A phenylalanine on one of the target's helices anchors this site, and side chains from every helix of the starting minibinder gather around it. The target is a DUF6471 domain-containing protein from Alteromonadaceae, possibly one domain of it, and the binder has 63 residues. Nothing here is measured: all structures and effects on binding are computed predictions.

Target sequence: MQTSNHSQVNISVNNKKSILPYAKATTLHIKKLMVEYEMTYDGIVEKLEQRDVVLSSSNLRNKVSGNALSAGLFFLIVEIITDDLHAHINVKS

Starting binder: SVDVDGMSDEEVKNTVLEVFFEDPGSPANQEAVKGYILAQEGEISKEEFIKILKEALKKVLNQ

Here is the predicted structure of the unmutated complex.
């Protein structure tokens, strides 16, 4: 039975983006930002502590590499690295 | 019973940063992250991303 004929409305339409493992995409994105902005896990942890978020560098590394970030933590890391979350919503081509 | 739909774009972004999603059910996590990735790749607009964030916030805060 082709369940995709009547229940899979939009999942397969956006194959390039929507079917990618988004947790892996967040890991790649954070690592790319860390290289671009010369940020380390220790640096991120320091800035997280300034915002009253406490975790070790090894815990953060495990969460990033293990695809275990909450959306809030992910976005906070992006804000910390870039100093402006909404600047990275904009597509630069 | 937070009025997420009435939030401005900046209120949505600030609320996301303040609330710190730690939902063990992670559907809000996945939707917000999906929206961010699509927006970074130019597949959706900033407005569509903000709408996705609002839906994620509703799931975390009171819905």

That phenylalanine, target F75, meets binder V16 and L17 from helix 1, A32 and Y36 from helix 2, and L53 from helix 3. Helix 2 also lies along target Y22, A25, T26 and H29, while helices 1 and 3 reach target I89. Each trial mutates the best design so far, and its mutations carry forward only if predicted binding improves.

## Trial 1

What does Y36I + I37K do to helix 2? Binder Y36 hydrogen-bonds to target H29 and rests against F74, F75 and H88, while binder I37 touches target Y22 and A25.

Predicted binding is reduced, and the binder can no longer be placed reliably. Losing the ring and putting a charge on a nonpolar patch are both plausible causes.

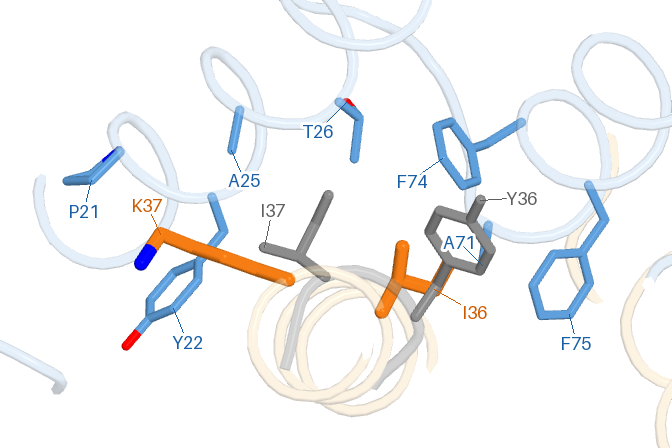
Y36I + I37K near target Y22, A25, F74 and F75, with old side chains gray, new ones orange and target residues blue. Dashes in these pictures mark polar contacts in a single prediction; some don't hold up in repeat predictions, and the text doesn't count them.

## Trial 2

How does the more polar pair V33T + I37Q fare? Binder V33 sits against target T26 and A71, beside the patch that binder I37 covers.

It reduces predicted binding and leaves the pose uncertain. Polar groups are costly to bury without partners, so this face probably prefers hydrocarbon at one or both positions.

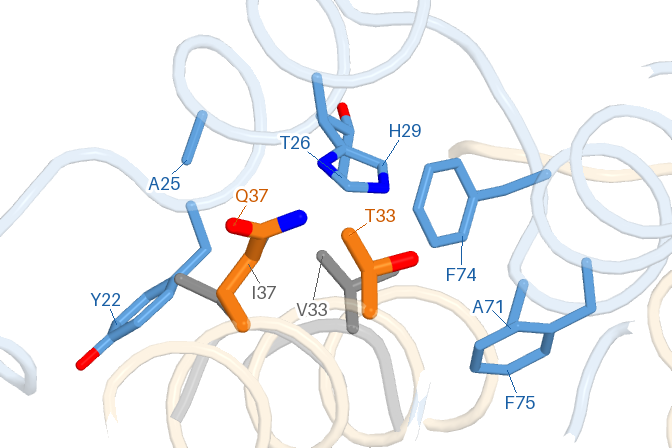
V33T + I37Q overlaid on the earlier pose, beside target Y22, A25, T26 and A71.

## Trial 3

What follows from E22Y + Y36Q? Binder E22, in a loop, only grazes target S70, whereas binder Y36 is nested among target H29, F74, F75 and H88.

Predicted binding is reduced, with no dependable pose. Losing the well-packed tyrosine seems the likelier cause, though the mutations are not tested separately.

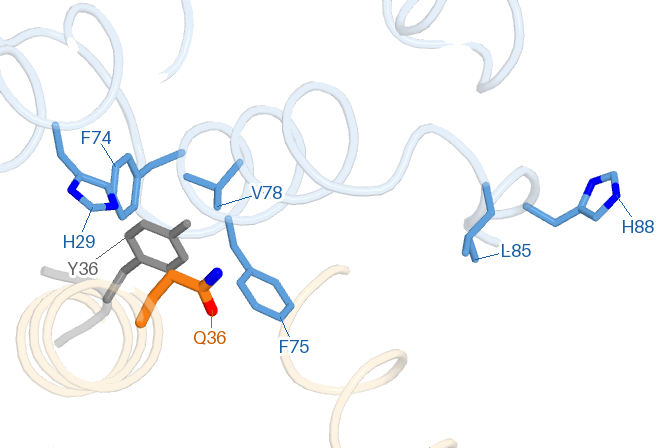
Y36Q among target H29, F74, F75 and H88.

## Trial 4

What happens when N29L + Y36F removes polar groups from helix 2? Binder N29 touches target S70 and hydrogen-bonds to the A71 backbone, and binder Y36 bonds to target H29.

The pair reduces predicted binding, and no clear pose emerges. Neither new side chain can form those bonds, which suggests that at least one helps position the helix.

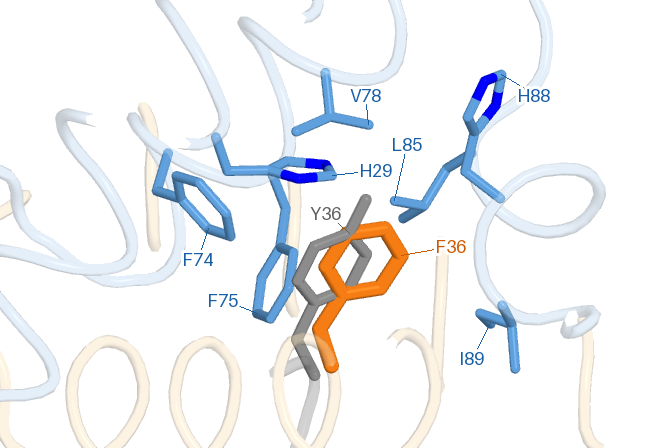
Y36F overlaid on the earlier pose, with target H29, F74, F75 and H88.

## Trial 5

Does the conservative pair K13R + V33I make a difference? Binder K13, in helix 1, leans on target H86 and I89, and binder V33 on target T26 and A71.

Predicted binding is greatly improved, and both mutations carry forward. R13 forms a salt bridge with target E79 and a hydrogen bond to the L85 backbone, despite the like charge of target R51 nearby. I33 extends to target Y22. Elsewhere, binder Q30 meets target I19 and binder K46 bonds to target N90. Arginine's broad, hydrogen-donating tip and isoleucine's extra carbon may both contribute.

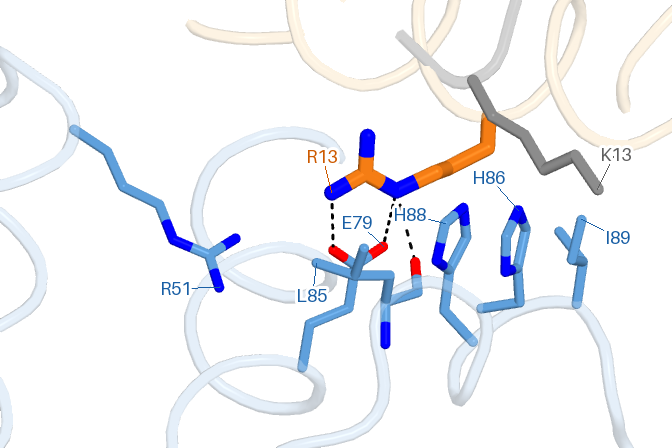
K13R with target R51, E79, L85, H86 and H88.

## Trial 6

How does helix 2 respond to N29L + I33S? Binder N29 bonds to the target A71 backbone, and binder I33 fits among target Y22, T26 and A71.

Predicted binding is sharply reduced, and the binder's placement becomes uncertain. Leucine cannot supply the side-chain hydrogen bond and serine fills little of isoleucine's space, so either could be responsible.

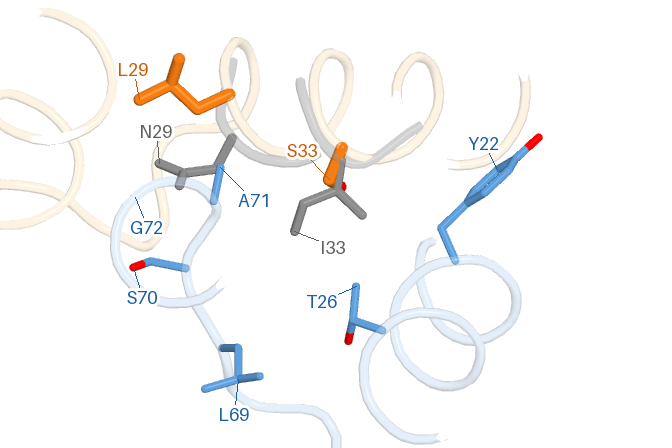
N29L + I33S overlaid on the earlier pose, near target Y22, T26, S70 and A71.

## Trial 7

What comes of R13K + I33L, which preserves charge and hydrophobicity? Binder R13 engages target E79 and the L85 backbone, and binder I33 touches target Y22, T26 and A71.

The result is reduced predicted binding. K13 bonds to target H86 in place of E79 and L85, and L33 trades target Y22 for F74. Side-chain shape appears to matter at one or both positions.

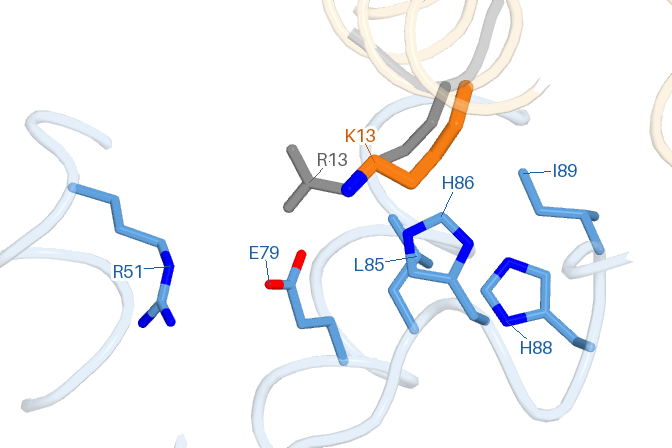
R13K beside target E79, L85, H86 and I89.

## Trial 8

What if R13E + K46M makes the binder more negative? Binder R13 pairs with target E79, and binder K46, in helix 3, hydrogen-bonds to target N90.

Predicted binding is greatly reduced. E13 contacts only target H86, and M46 lies on target H86 and I89 without the N90 bond. Replacing a salt bridge with an acid near target E79 probably accounts for part of the loss.

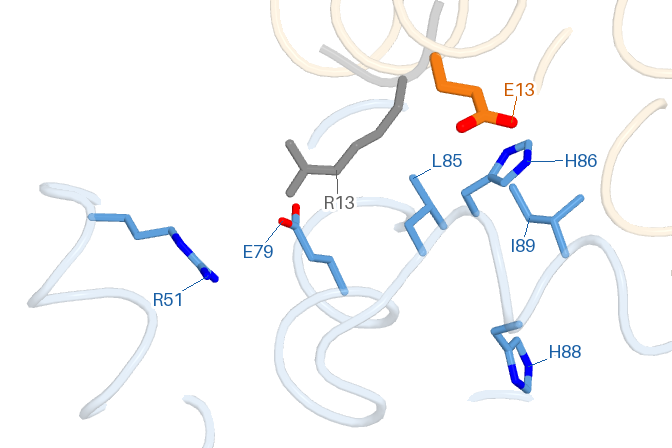
R13E near target R51, E79 and H86.

## Trial 9

How does R13K + E22D compare? Binder R13 bonds to target E79 and L85, while binder E22 just brushes target S70.

Although both charges are kept, predicted binding is strongly reduced. K13 rests on target H88 and I89 with neither of arginine's polar links, and D22 stays peripheral. The contacts point toward position 13, where positive charge alone seems insufficient.

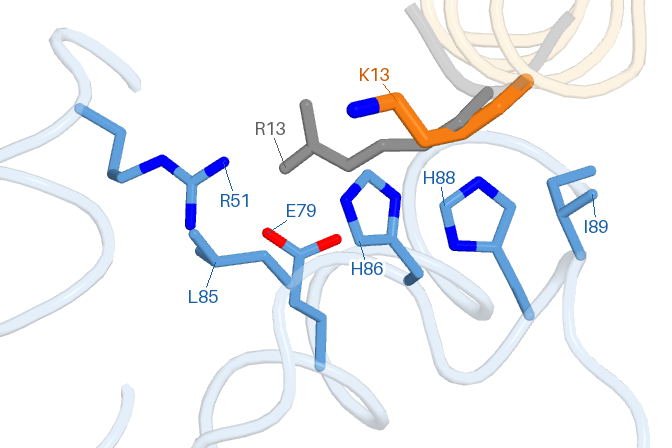
R13K with target E79, L85, H88 and I89.

## Trial 10

What is the effect of Q40R + F49Y? Binder Q40, in helix 2, touches target H29 and V91, and binder F49, in helix 3, touches target I89 and V91.

Predicted binding is improved, making this the best design so far. R40 keeps its packing and bonds to the target K92 backbone, though it nears the positive target K32. Y49 hydrogen-bonds to target H88, and binder V12 gains target I89. Either new bond may help secure the target's C-terminal stretch.

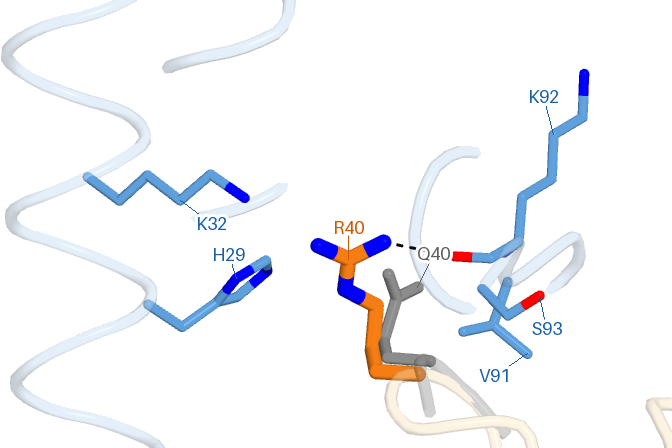
Q40R beside target H29, K32, V91 and K92.

## Trial 11

What does D9W + E10N do at the rim? In helix 1, binder D9 and E10 make only glancing contact with target I89 and H86, respectively.

Predicted binding is greatly reduced. W9 settles on target I89, N10 remains marginal, and binder Y49 loses its bond to target H88. That loss may contribute, but the contacts do not explain so large a drop.

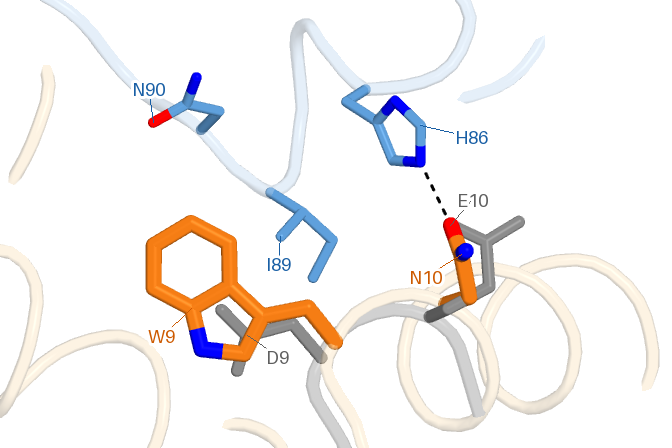
D9W + E10N near target H86, I89 and N90.

## Trial 12

Does E41R + I52V change anything? Binder E41, in helix 2, skims target S93, and binder I52, in helix 3, has no consistent target partner.

The pair improves predicted binding and is carried forward. V52 now touches target I11, while R41 only grazes target Y22, A25 and S93. The smaller valine may make room for the target's N-terminal segment, though the charge reversal could also matter.

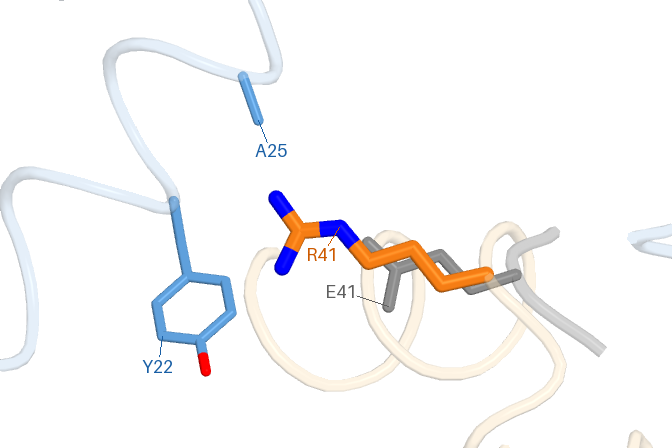
E41R beside target Y22 and A25.

## Trial 13

Where does R13K + N29Q lead? Binder R13 links to target E79 and L85, and binder N29 to the target A71 backbone.

Predicted binding is much reduced, even though K13 and Q29 keep those links. Binder V12 loses target I89, binder I33 loses target Y22, and binder Y49 shifts its bond to the backbone of target H88. A subtly altered fit may be responsible, since keeping the salt bridge is not enough here.

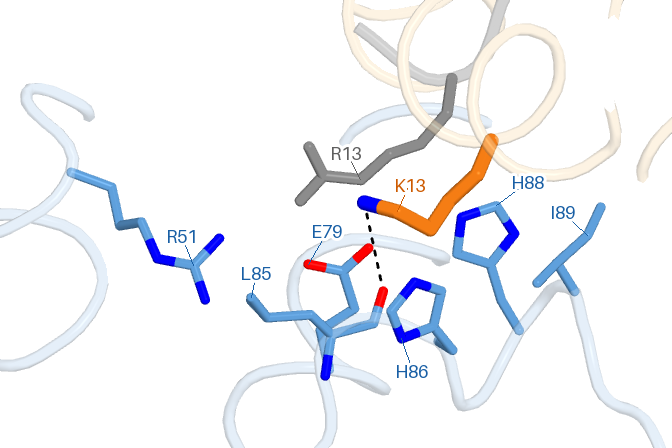
R13K among target E79, L85, H86, H88 and I89.

## Trial 14

What happens when R13K + R40H replaces two arginines? Binder R13 pairs with target E79, and binder R40 lies on target H29 and V91 while bonding to the K92 backbone.

Predicted binding is reduced. K13 merely touches target L85 and H86, H40 retains only target H29, and binder Y49 loses its bond to target H88. Shorter reach at either position is a reasonable explanation.

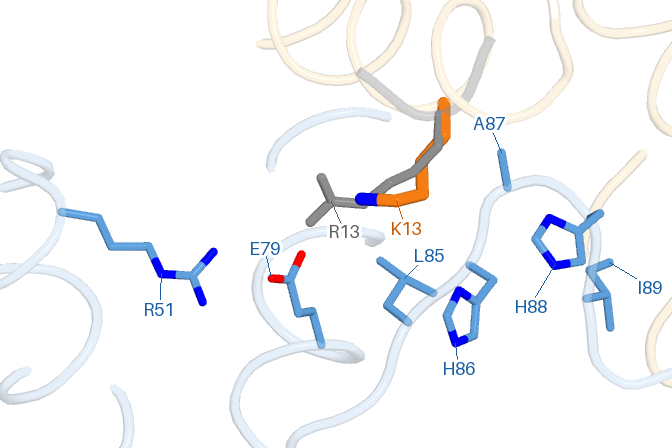
R13K near target E79, L85, H86 and A87.

## Trial 15

How does F20W + E48D turn out? Binder F20, ending helix 1, touches target A71 and uses its backbone to bond with target S70 and G72. Binder E48, in helix 3, touches target V9.

These mutations reduce predicted binding. Both new residues keep the old contacts, so the cause is unclear, although binder I33 does lose target Y22.

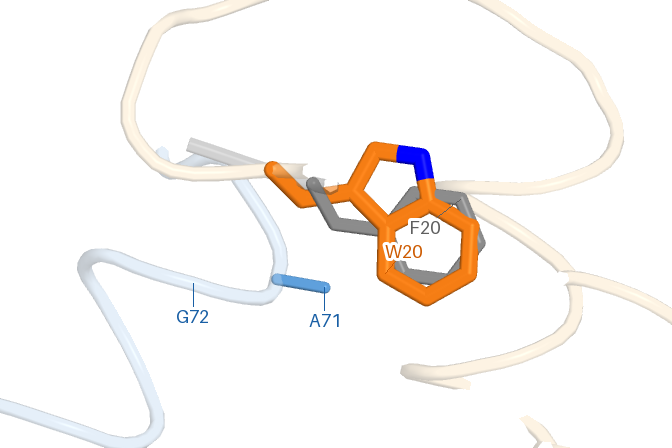
F20W beside target A71 and G72.

## Trial 16

What do the small hydroxyl side chains of R13S + F21T bring? Binder R13 reaches target E79 and L85, and binder F21, in a loop, covers target V53 and L73 and makes a backbone bond to S70.

Predicted binding is reduced. S13 bonds to target H86 and H88 instead, and T21 scarcely meets target S70. The new bonds apparently cannot offset the lost salt bridge and aromatic packing.

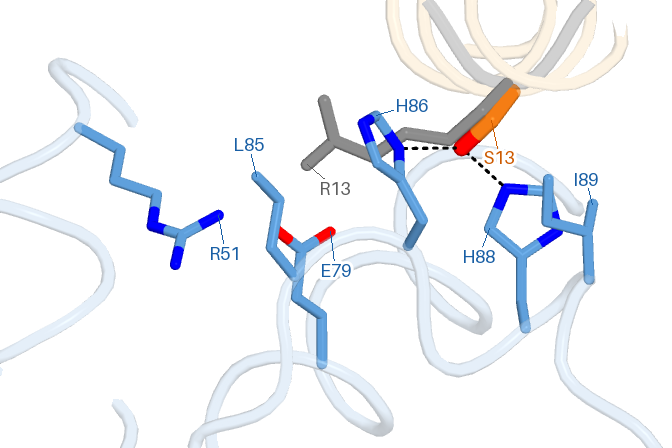
R13S with target E79, H86, H88 and I89.

## Trial 17

What results when I33Q + Y49F adds one polar group and removes another? Binder I33 contacts target Y22, T26 and A71, and binder Y49 bonds to target H88 and touches V91.

There is a large reduction in predicted binding. Q33 gains a bond to the target L69 backbone but loses Y22, and F49 makes only faint contacts. Both the hydrophobic fit and the tyrosine hydroxyl may matter.

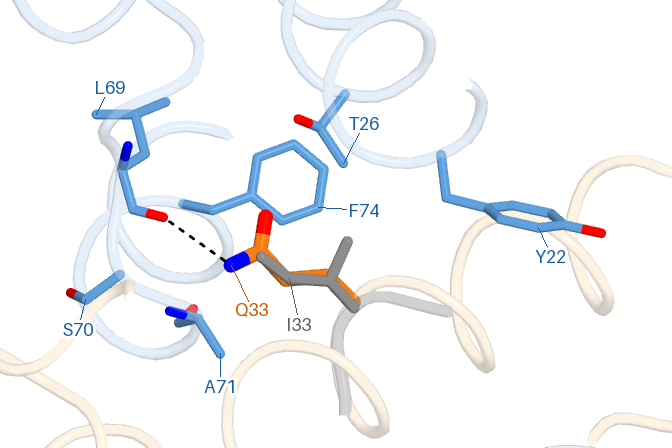
I33Q among target Y22, T26, L69 and A71.

## Trial 18

How does the design take R13H + G35M? Binder R13 bonds to target E79 and L85, while binder G35, in helix 2, hardly reaches target I11.

Predicted binding is strongly reduced. H13 hydrogen-bonds to target E79, H88 and the L85 backbone without a salt bridge, and M35 finds no lasting partner. Binder A32 also loses target F75, and binder R40 its bond to target K92. A mostly neutral histidine may substitute poorly for arginine, or methionine may disturb the seating of helix 2.

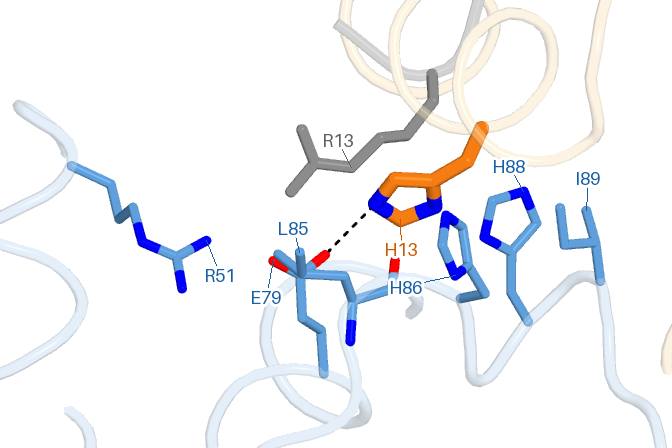
R13H with target E79, L85, H86 and H88.

## What this target wants

The best design overall comes from trial 12 and carries K13R + V33I + Q40R + E41R + F49Y + I52V. Its predicted binding is greatly improved over the start, and its interface is modelled with confidence.

Final binder: SVDVDGMSDEEVRNTVLEVFFEDPGSPANQEAIKGYILARRGEISKEEYIKVLKEALKKVLNQ

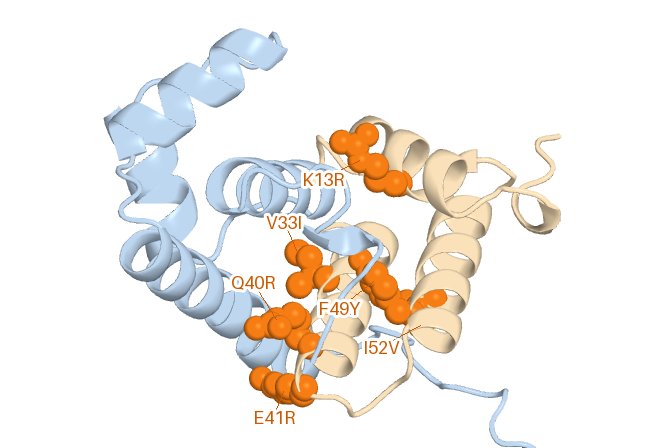
The final complex, with the target pale blue, the binder pale orange and side chains that differ from the start as orange spheres.

Because mutations come in pairs, preferences at single positions are inferences. The predictions favor a nonpolar center, with binder V16, L17, A32, Y36 and L53 around target F75. Beside it, they favor isoleucines at binder positions 33 and 37 against target Y22, and phenylalanine at 21 over target V53 and L73.

Around that center, they favor well-placed polar groups: binder R13 for target E79 and the L85 backbone, binder N29 for the target A71 backbone, binder Y36 for target H29, binder R40 for the target K92 backbone, and binder Y49 for target H88. Binder R41 and V52 are favored together, for less certain reasons.

The predictions argue against polar side chains at binder positions 33 and 37, against giving up the tyrosines at 36 and 49, and against assuming that extra bulk at the rim is harmless. Most consistently, they disfavor replacing binder R13, even with lysine.